A nanobody against a Chloroflexota nucleotidyltransferase

The surface covered by this nanobody was mostly β-strand, with aromatic and aliphatic side chains lying among acidic and basic ones. It belonged to a nucleotidyltransferase from Chloroflexota, and the sequence used may represent just one domain of that protein.

Target sequence: MTRLLGRLPRIEVDCDALGRPSRLRWEGWSEPVEVCNQWRVEEAWWRHPIQRDYYKVAGPRLLALVYRDGVDGTWHLERVYD

Starting nanobody: QVQLQESGGGLVQAGGSLTLSCAVSGLTDSIALVGWFRQAPGKEREFVAAIRWKGNRKYYTDSVKGRFTISRDNAKNTVFLQMNSLKPEDTAVYYCAARLDDDEFYVVEAEKWNYWGQGTQVTVSS

Co-folded model of the target and the binder:
Amino acid sequence: MTRLLGRLPRIEVDCDALGRPSRLRWEGWSEPVEVCNQWRVEEAWWRHPIQRDYYKVAGPRLLALVYRDGVDGTWHLERVYD
Amino acid sequence: QVQLQESGGGLVQAGGSLTLSCAVSGLTDSIALVGWFRQAPGKEREFVAAIRWKGNRKYYTDSVKGRFTISRDNAKNTVFLQMNSLKPEDTAVYYCAARLDDDEFYVVEAEKWNYWGQGTQVTVSS
């Protein structure tokens, strides 16, 4: 599977009452998901600090790593398995 | 082989601070991540924090972000966990661990980490 270089795809995410992903929406796809794991990533950069909340999510047809950008609140798809 | 030796555990009152150290030795060129897991009595080992062996990307479980800071001193091959604003629920044995793969998908999964220290007890009293 070829990984995208540079900017990661932005996606839309529906969240449950606790703010955790419950559905991913991406270019004609929509799929319910459950959160397997979550963690925070921080990396200090001079120009582009990174603060991201990562979620490993599983749905009927996908296993994915998504994150919410801690600065602007947008969601991004980092990796899809299989 | 990689060897890991923790130090700095102890008894502290709620609201207090501790610094844990992990001295890393052996064949360190292969290490991608060094981190900390903890295990409270009757619970499974859970991820706390990690740092890349090269670079400054850091990983935290949600319950410790803003209170714990992981860092590395390259000259001493030592990783530190600064624990501030400690709570009784932080009581656990803390284990240093090293991971040879930098695939972030598995960073929080203890069974995917390759080398482990002996553990150091942290007890937070009210």

All structures and outcomes here were computed, and none was checked by experiment. Residues are numbered sequentially along each chain, without an antibody numbering scheme.

In the starting model, the binder's Lys58 and Tyr60 made backbone hydrogen bonds to the target's Glu42 and Arg40, laying CDR2 and the adjoining framework along a target strand. CDR3 covered the neighbouring patch around the target's Trp39, Lys56 and Arg79. Each step mutated the best design so far, called the parent, and was judged against it.

The first step changed asparagine 56 to histidine in CDR2, where the asparagine had only grazed the target's Glu42, Glu43 and Ala44. The mutation was predicted to be tolerated, with no real gain, and the parent was kept. The histidine rested against Trp45 in a target loop, but this ring contact apparently added little by itself.

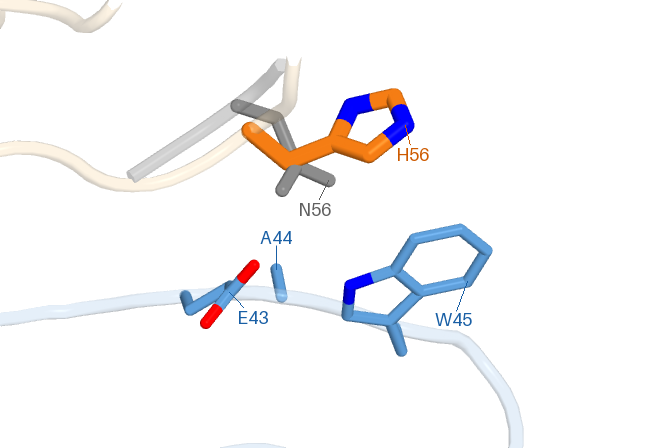
Asparagine 56 to histidine beside the target's Glu43, Ala44 and Trp45, with the old side chain gray, the new one orange and target residues blue. The close-ups each come from a single predicted structure, whose polar contacts are dashed; the discussion ignores those that don't recur across predictions.

The next step combined asparagine 56 to histidine with tyrosine 106 to glutamate in CDR3. Both old residues had made only glancing contact, the tyrosine with the target's Lys56. Predicted affinity was higher, and the double mutant became the parent. His56 again met the target's Trp45, while Glu106 formed salt bridges with the target's Lys56 and Arg79 and a hydrogen bond to its Tyr81. The binder's Phe105 shifted away from the target's Lys56 toward Tyr54 and Glu78. Since the histidine alone had changed little, the gain probably came from placing an acid near basic residues, either alone or in concert with the histidine.

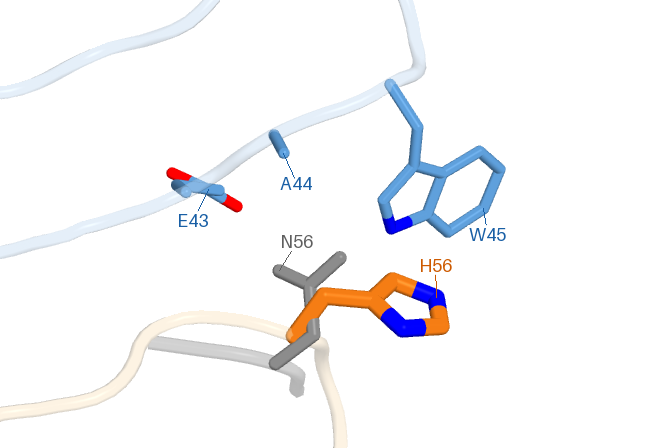
Asparagine 56 to histidine in the double mutant, with the target's Glu43, Ala44 and Trp45.

Isoleucine 31 to leucine followed, at a CDR1 position with no lasting hold on the target. The modelled interaction was essentially unchanged, so the parent stayed. Leucine made no steady contact either, as might be expected of a conservative swap away from the interface, although the hydrogen bond from the binder's Glu106 to the target's Tyr81 dropped out.

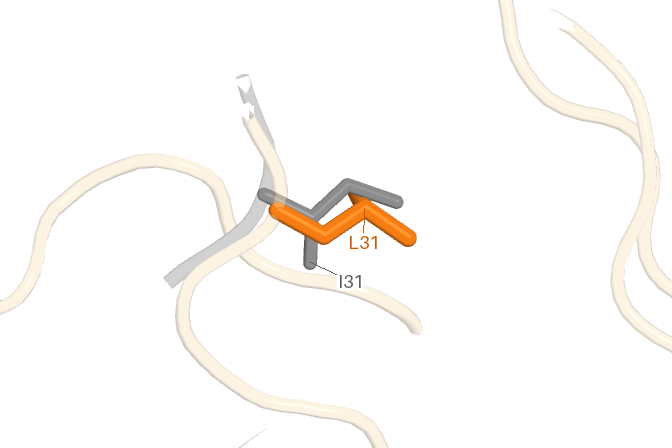
Isoleucine 31 to leucine, with no target residue near enough to draw.

Back in CDR2, tyrosine 59 to asparagine replaced a ring that lay against the target's Val41. This was predicted to be severely damaging and was discarded. The mutant could not be placed on the target with confidence, so there were no new contacts to read. A short polar side chain presumably could not cover the valine as the ring had.

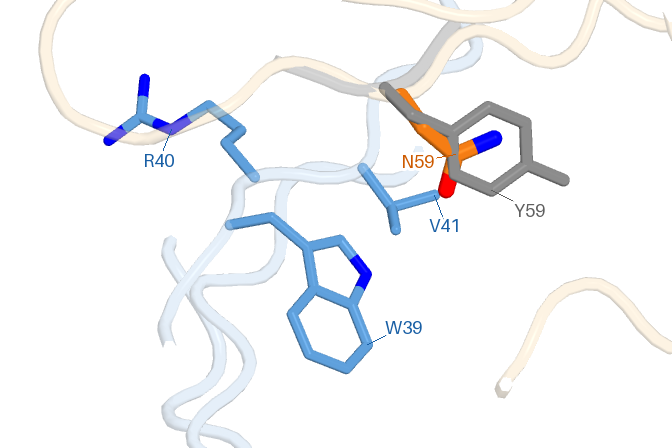
Tyrosine 59 to asparagine, with the target's Trp39, Arg40 and Val41.

Leucine 33 to aspartate altered another CDR1 residue that had no steady contact with the target. The mutant was superior by the score and became the parent, carrying Asp33, His56 and Glu106. The aspartate did not engage the target either. Elsewhere, the binder's Arg57 lay closer to the target's Arg52 and stopped packing on Glu43, and the binder's Val108 lost touch with the target's Asn37. These changes did not explain the gain, though an indirect effect on the binder's loops was possible.

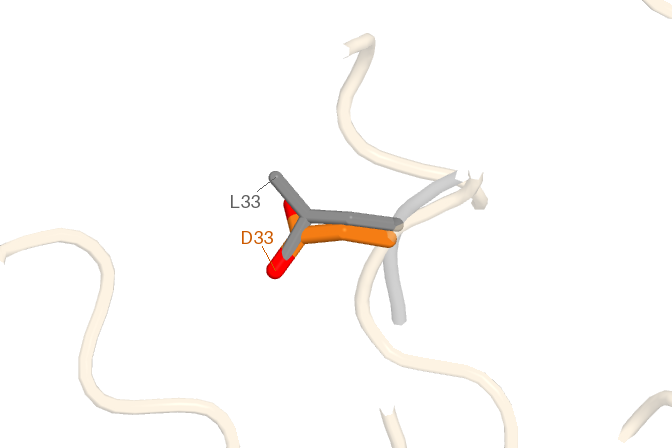
Leucine 33 to aspartate, with no target residue within drawing range.

Tyrosine 59 to arginine then exchanged the ring on the target's Val41 for a long, charged side chain. Predicted affinity was much lower, and the tyrosine was retained. Yet arginine lay against both Val41 and Trp39 of the target, and the binder's Glu106 regained links to the target's Lys56 and Tyr81. Taken with the asparagine result, this suggested that reaching the valine was not enough, and that the site preferred a flat, largely nonpolar ring.

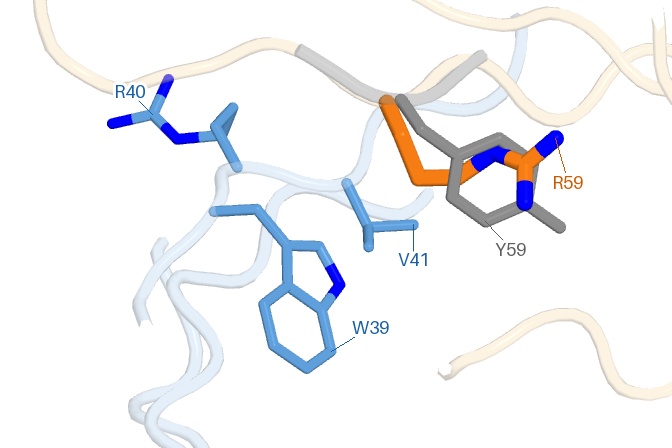
Tyrosine 59 to arginine, with the target's Trp39, Arg40 and Val41.

The binder's own arginine 52, a CDR2 residue with no steady target contact, was next changed to serine. The modelled interaction got weaker, and the mutation was dropped. Serine made no contact either, and the small shifts around the binder's Arg57 offered no explanation. Arg52 may have supported the binder's own loops, perhaps together with Asp33, but that remained conjecture.

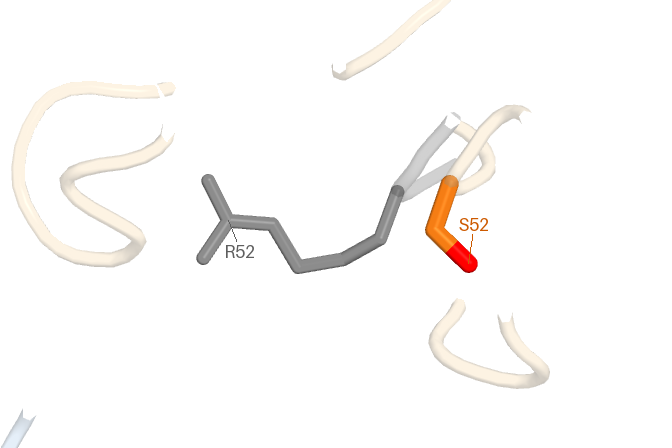
The binder's arginine 52 to serine, with no target residue close enough to show.

Histidine 56 to methionine was then paired with lysine 58 to tryptophan. The histidine had rested on the target's Trp45, and the lysine had bonded through its backbone to the target's Glu42. The pair was far inferior by the score and was rejected. Met56 left the tryptophan for the target's Ala44, adding a backbone hydrogen bond there, while Trp58 kept the backbone bond and spread over the target's Glu42, Glu43 and Ala44. Trading a positive charge for a bulky ring beside glutamates may have been costly, as may leaving Trp45, but the two effects could not be separated.

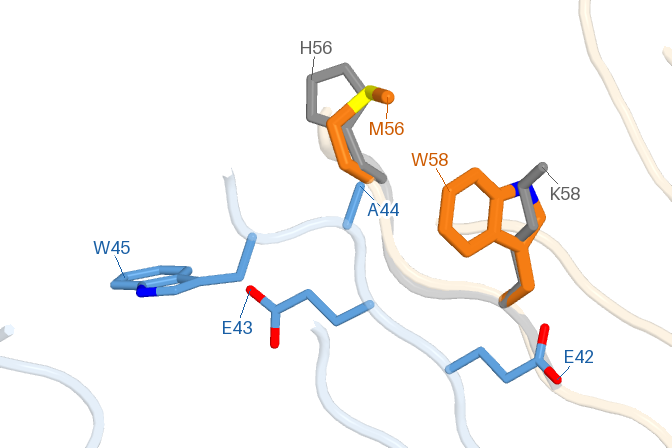
Lysine 58 to tryptophan and histidine 56 to methionine, with the target's Glu42, Glu43, Ala44 and Trp45.

Another step joined histidine 56 to methionine with phenylalanine 105 to glutamate. The histidine was the partner of the target's Trp45, and the CDR3 phenylalanine sat against the target's Tyr54, Leu65, Glu78 and Arg79. The modelled interaction got much weaker, leaving the parent in place. Methionine now only brushed the target. Glu105 stayed by the target's Leu65, formed a salt bridge with Arg79 and hydrogen-bonded to Tyr81, but no longer covered Tyr54. The new polar bonds seemed a poor exchange for the rings, though this step could not apportion the loss.

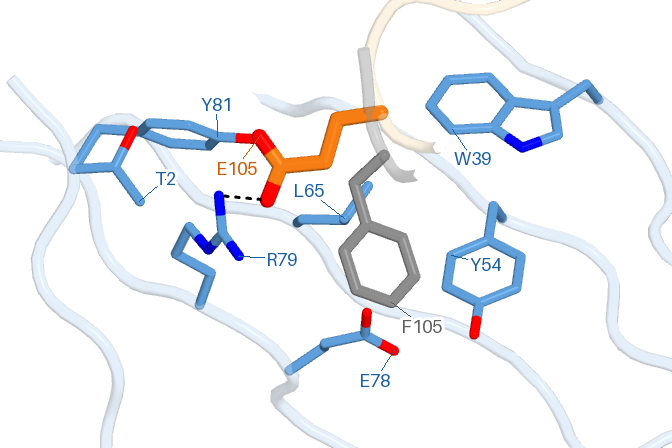
Phenylalanine 105 to glutamate in the double mutant, with target residues including Tyr54, Leu65, Glu78, Arg79 and Tyr81.

Within CDR3, aspartate 103 to serine came together with valine 108 to aspartate. The old aspartate had formed a salt bridge with the target's Arg79, and the valine had leaned on the target's Trp39. Predicted affinity fell, and neither mutation was kept. Ser103 had no steady partner. Asp108 remained on the target's Trp39 and added a hydrogen bond to Asn37 and a salt bridge with Lys56, while the binder's Phe105 moved off the target's Tyr54 toward Tyr81. The lost bridge, the charge against a tryptophan or the displaced ring could each have contributed.

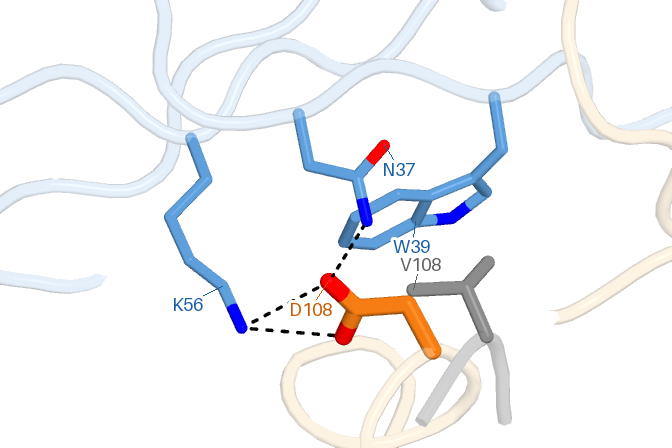
Valine 108 to aspartate in the double mutant, with the target's Asn37, Trp39 and Lys56.

Phenylalanine 105 to glutamate was also made alone, removing the ring from the target's Tyr54, Leu65, Glu78 and Arg79. It was predicted to be strongly damaging and was set aside. The glutamate again paired with the target's Arg79, but it lost Tyr54 and sat near the like charge of Glu78. This mutation was therefore enough for a large loss without Met56, probably because a partly hydrophobic site edged by an acid suited a ring much better than a carboxylate.

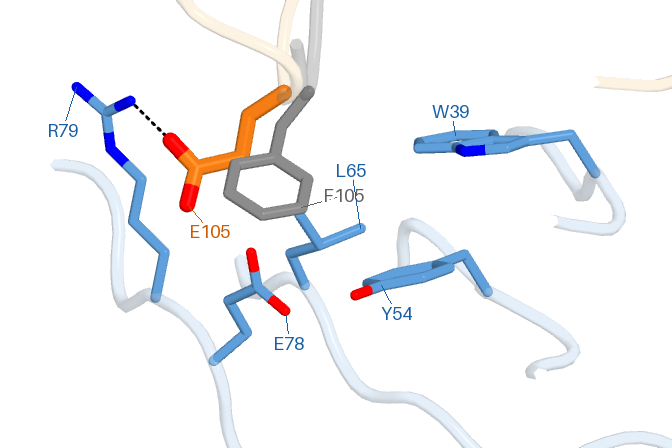
Phenylalanine 105 to glutamate, with the target's Trp39, Tyr54, Leu65, Glu78 and Arg79.

Aspartate 103 to alanine and glutamate 109 to aspartate then altered the CDR3 acids that bridged to the target's Arg79 and Lys56, respectively. The result was inferior by the score and was not carried forward. Neither new residue held a steady contact, and the binder's Phe105 slipped off the target's Arg79. Alanine had no charge to offer, and aspartate was probably too short to reach the lysine. Either lost bridge, or both, could have mattered.

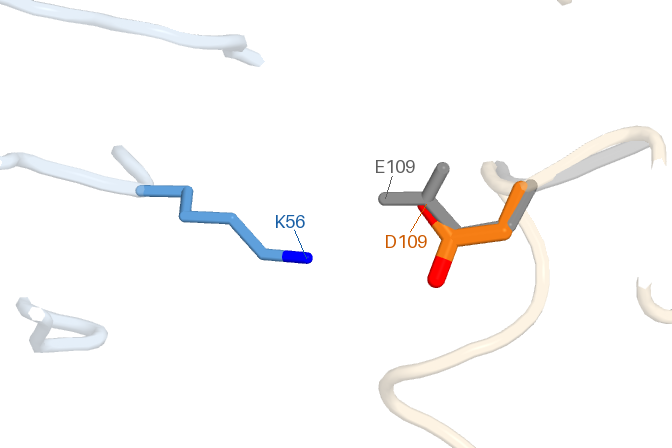
Glutamate 109 to aspartate in the double mutant, with the target's Lys56.

Arginine 57 to tyrosine changed a CDR2 residue that lay on the target's Val41 and formed a salt bridge with Glu43, close to the target's positively charged Arg52. Predicted affinity dropped sharply, so the arginine stayed. Tyrosine packed against the target's Val41, Glu43 and Ile50 and removed the clash of like charges, but it could not make the salt bridge. That bridge was apparently worth more than the added packing and relieved repulsion.

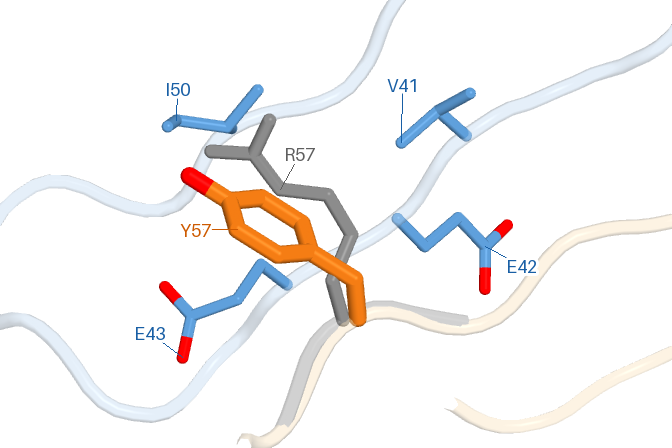
Arginine 57 to tyrosine, with the target's Val41, Glu42, Glu43 and Ile50.

Aspartate 103 to tyrosine with valine 108 to histidine put rings in place of the bridge to the target's Arg79 and the small side chain on its Trp39. The modelled interaction weakened, and the parent was retained. Tyr103 lay against the target's Arg79 and hydrogen-bonded to it, while His108 stayed on the target's Trp39 and bonded to Asn37. However, the binder's Glu109 lost its bridge to the target's Lys56, and Phe105 lost contact with Arg79. Neutral hydrogen bonds seemingly did not make up for the missing ion pairs.

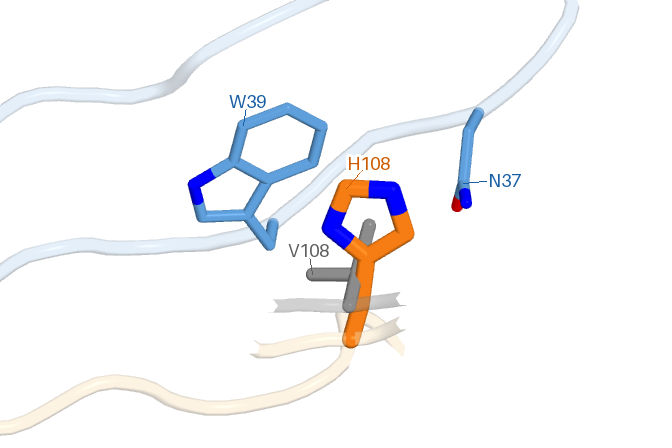
Valine 108 to histidine in the double mutant, with the target's Asn37 and Trp39.

Aspartate 33 to leucine and histidine 56 to asparagine restored the starting residues at a position without steady contact and at the one touching the target's Trp45. The combination was predicted to be damaging and was not adopted. Leu33 stayed clear of the target, and Asn56 merely skimmed its Glu42 and Glu43. The loss agreed with the earlier gain from Asp33, but did not establish a separate benefit for the histidine.

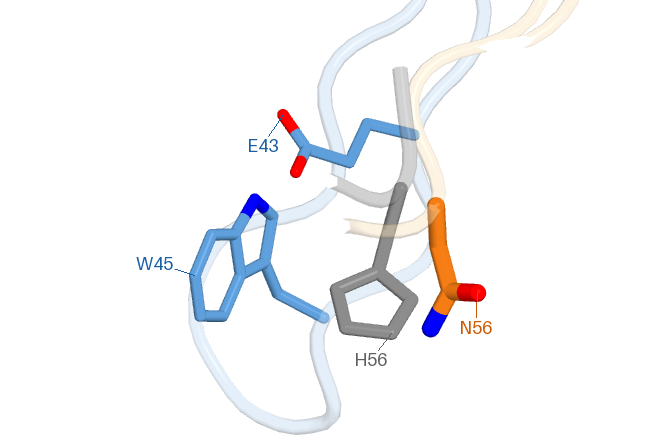
Histidine 56 to asparagine in the double mutant, with the target's Glu43 and Trp45.

Aspartate 103 to glutamate was combined with valine 108 to proline, again at the partners of the target's Arg79 and Trp39. This design was inferior by the score, and the parent stood. Glu103 kept the salt bridge and Pro108 still lay on the tryptophan, so the contacts did not account for the loss. The longer acid or the constrained proline backbone may have fitted CDR3 less well.

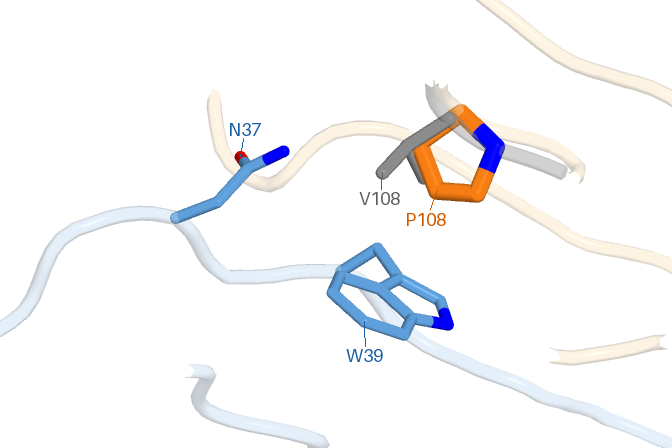
Valine 108 to proline in the double mutant, with the target's Asn37 and Trp39.

The best design overall thus carried leucine 33 to aspartate, asparagine 56 to histidine and tyrosine 106 to glutamate. It was far superior to the start by the score, although its predicted interface was only moderately confident. Glu106 showed no steady contact in this model, so its earlier salt bridges were a tentative explanation at best.

Final nanobody: QVQLQESGGGLVQAGGSLTLSCAVSGLTDSIADVGWFRQAPGKEREFVAAIRWKGHRKYYTDSVKGRFTISRDNAKNTVFLQMNSLKPEDTAVYYCAARLDDDEFEVVEAEKWNYWGQGTQVTVSS

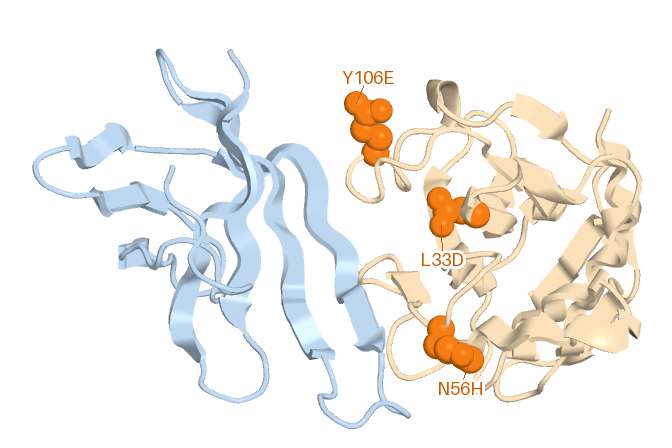
The final complex, with the target pale blue, the binder pale orange and the side chains that differ from the start as orange spheres.

For this target, the predictions favored a binder that paired its backbone with the strand at Arg40 and Glu42 and placed aromatic rings on the nonpolar patches, with Tyr59 on the target's Val41 and Phe105 against its Tyr54 and Leu65. They also favored the binder's Arg57 opposite the target's Glu43. Single replacements at each of these positions brought large predicted losses. With less certainty, because the mutations came in pairs, they favored Asp103 for the target's Arg79, the full reach of Glu109 for its Lys56, a small nonpolar Val108 on its Trp39, and Lys58 with His56 along the stretch leading to its Trp45. The binder's Asp33, Arg52 and Glu106 were worth keeping despite having no steady contact in the final model. The changes to avoid were polar or charged replacements for the aromatic anchors and the exchange of salt bridges for bulk, even when the new side chain touched more of the target.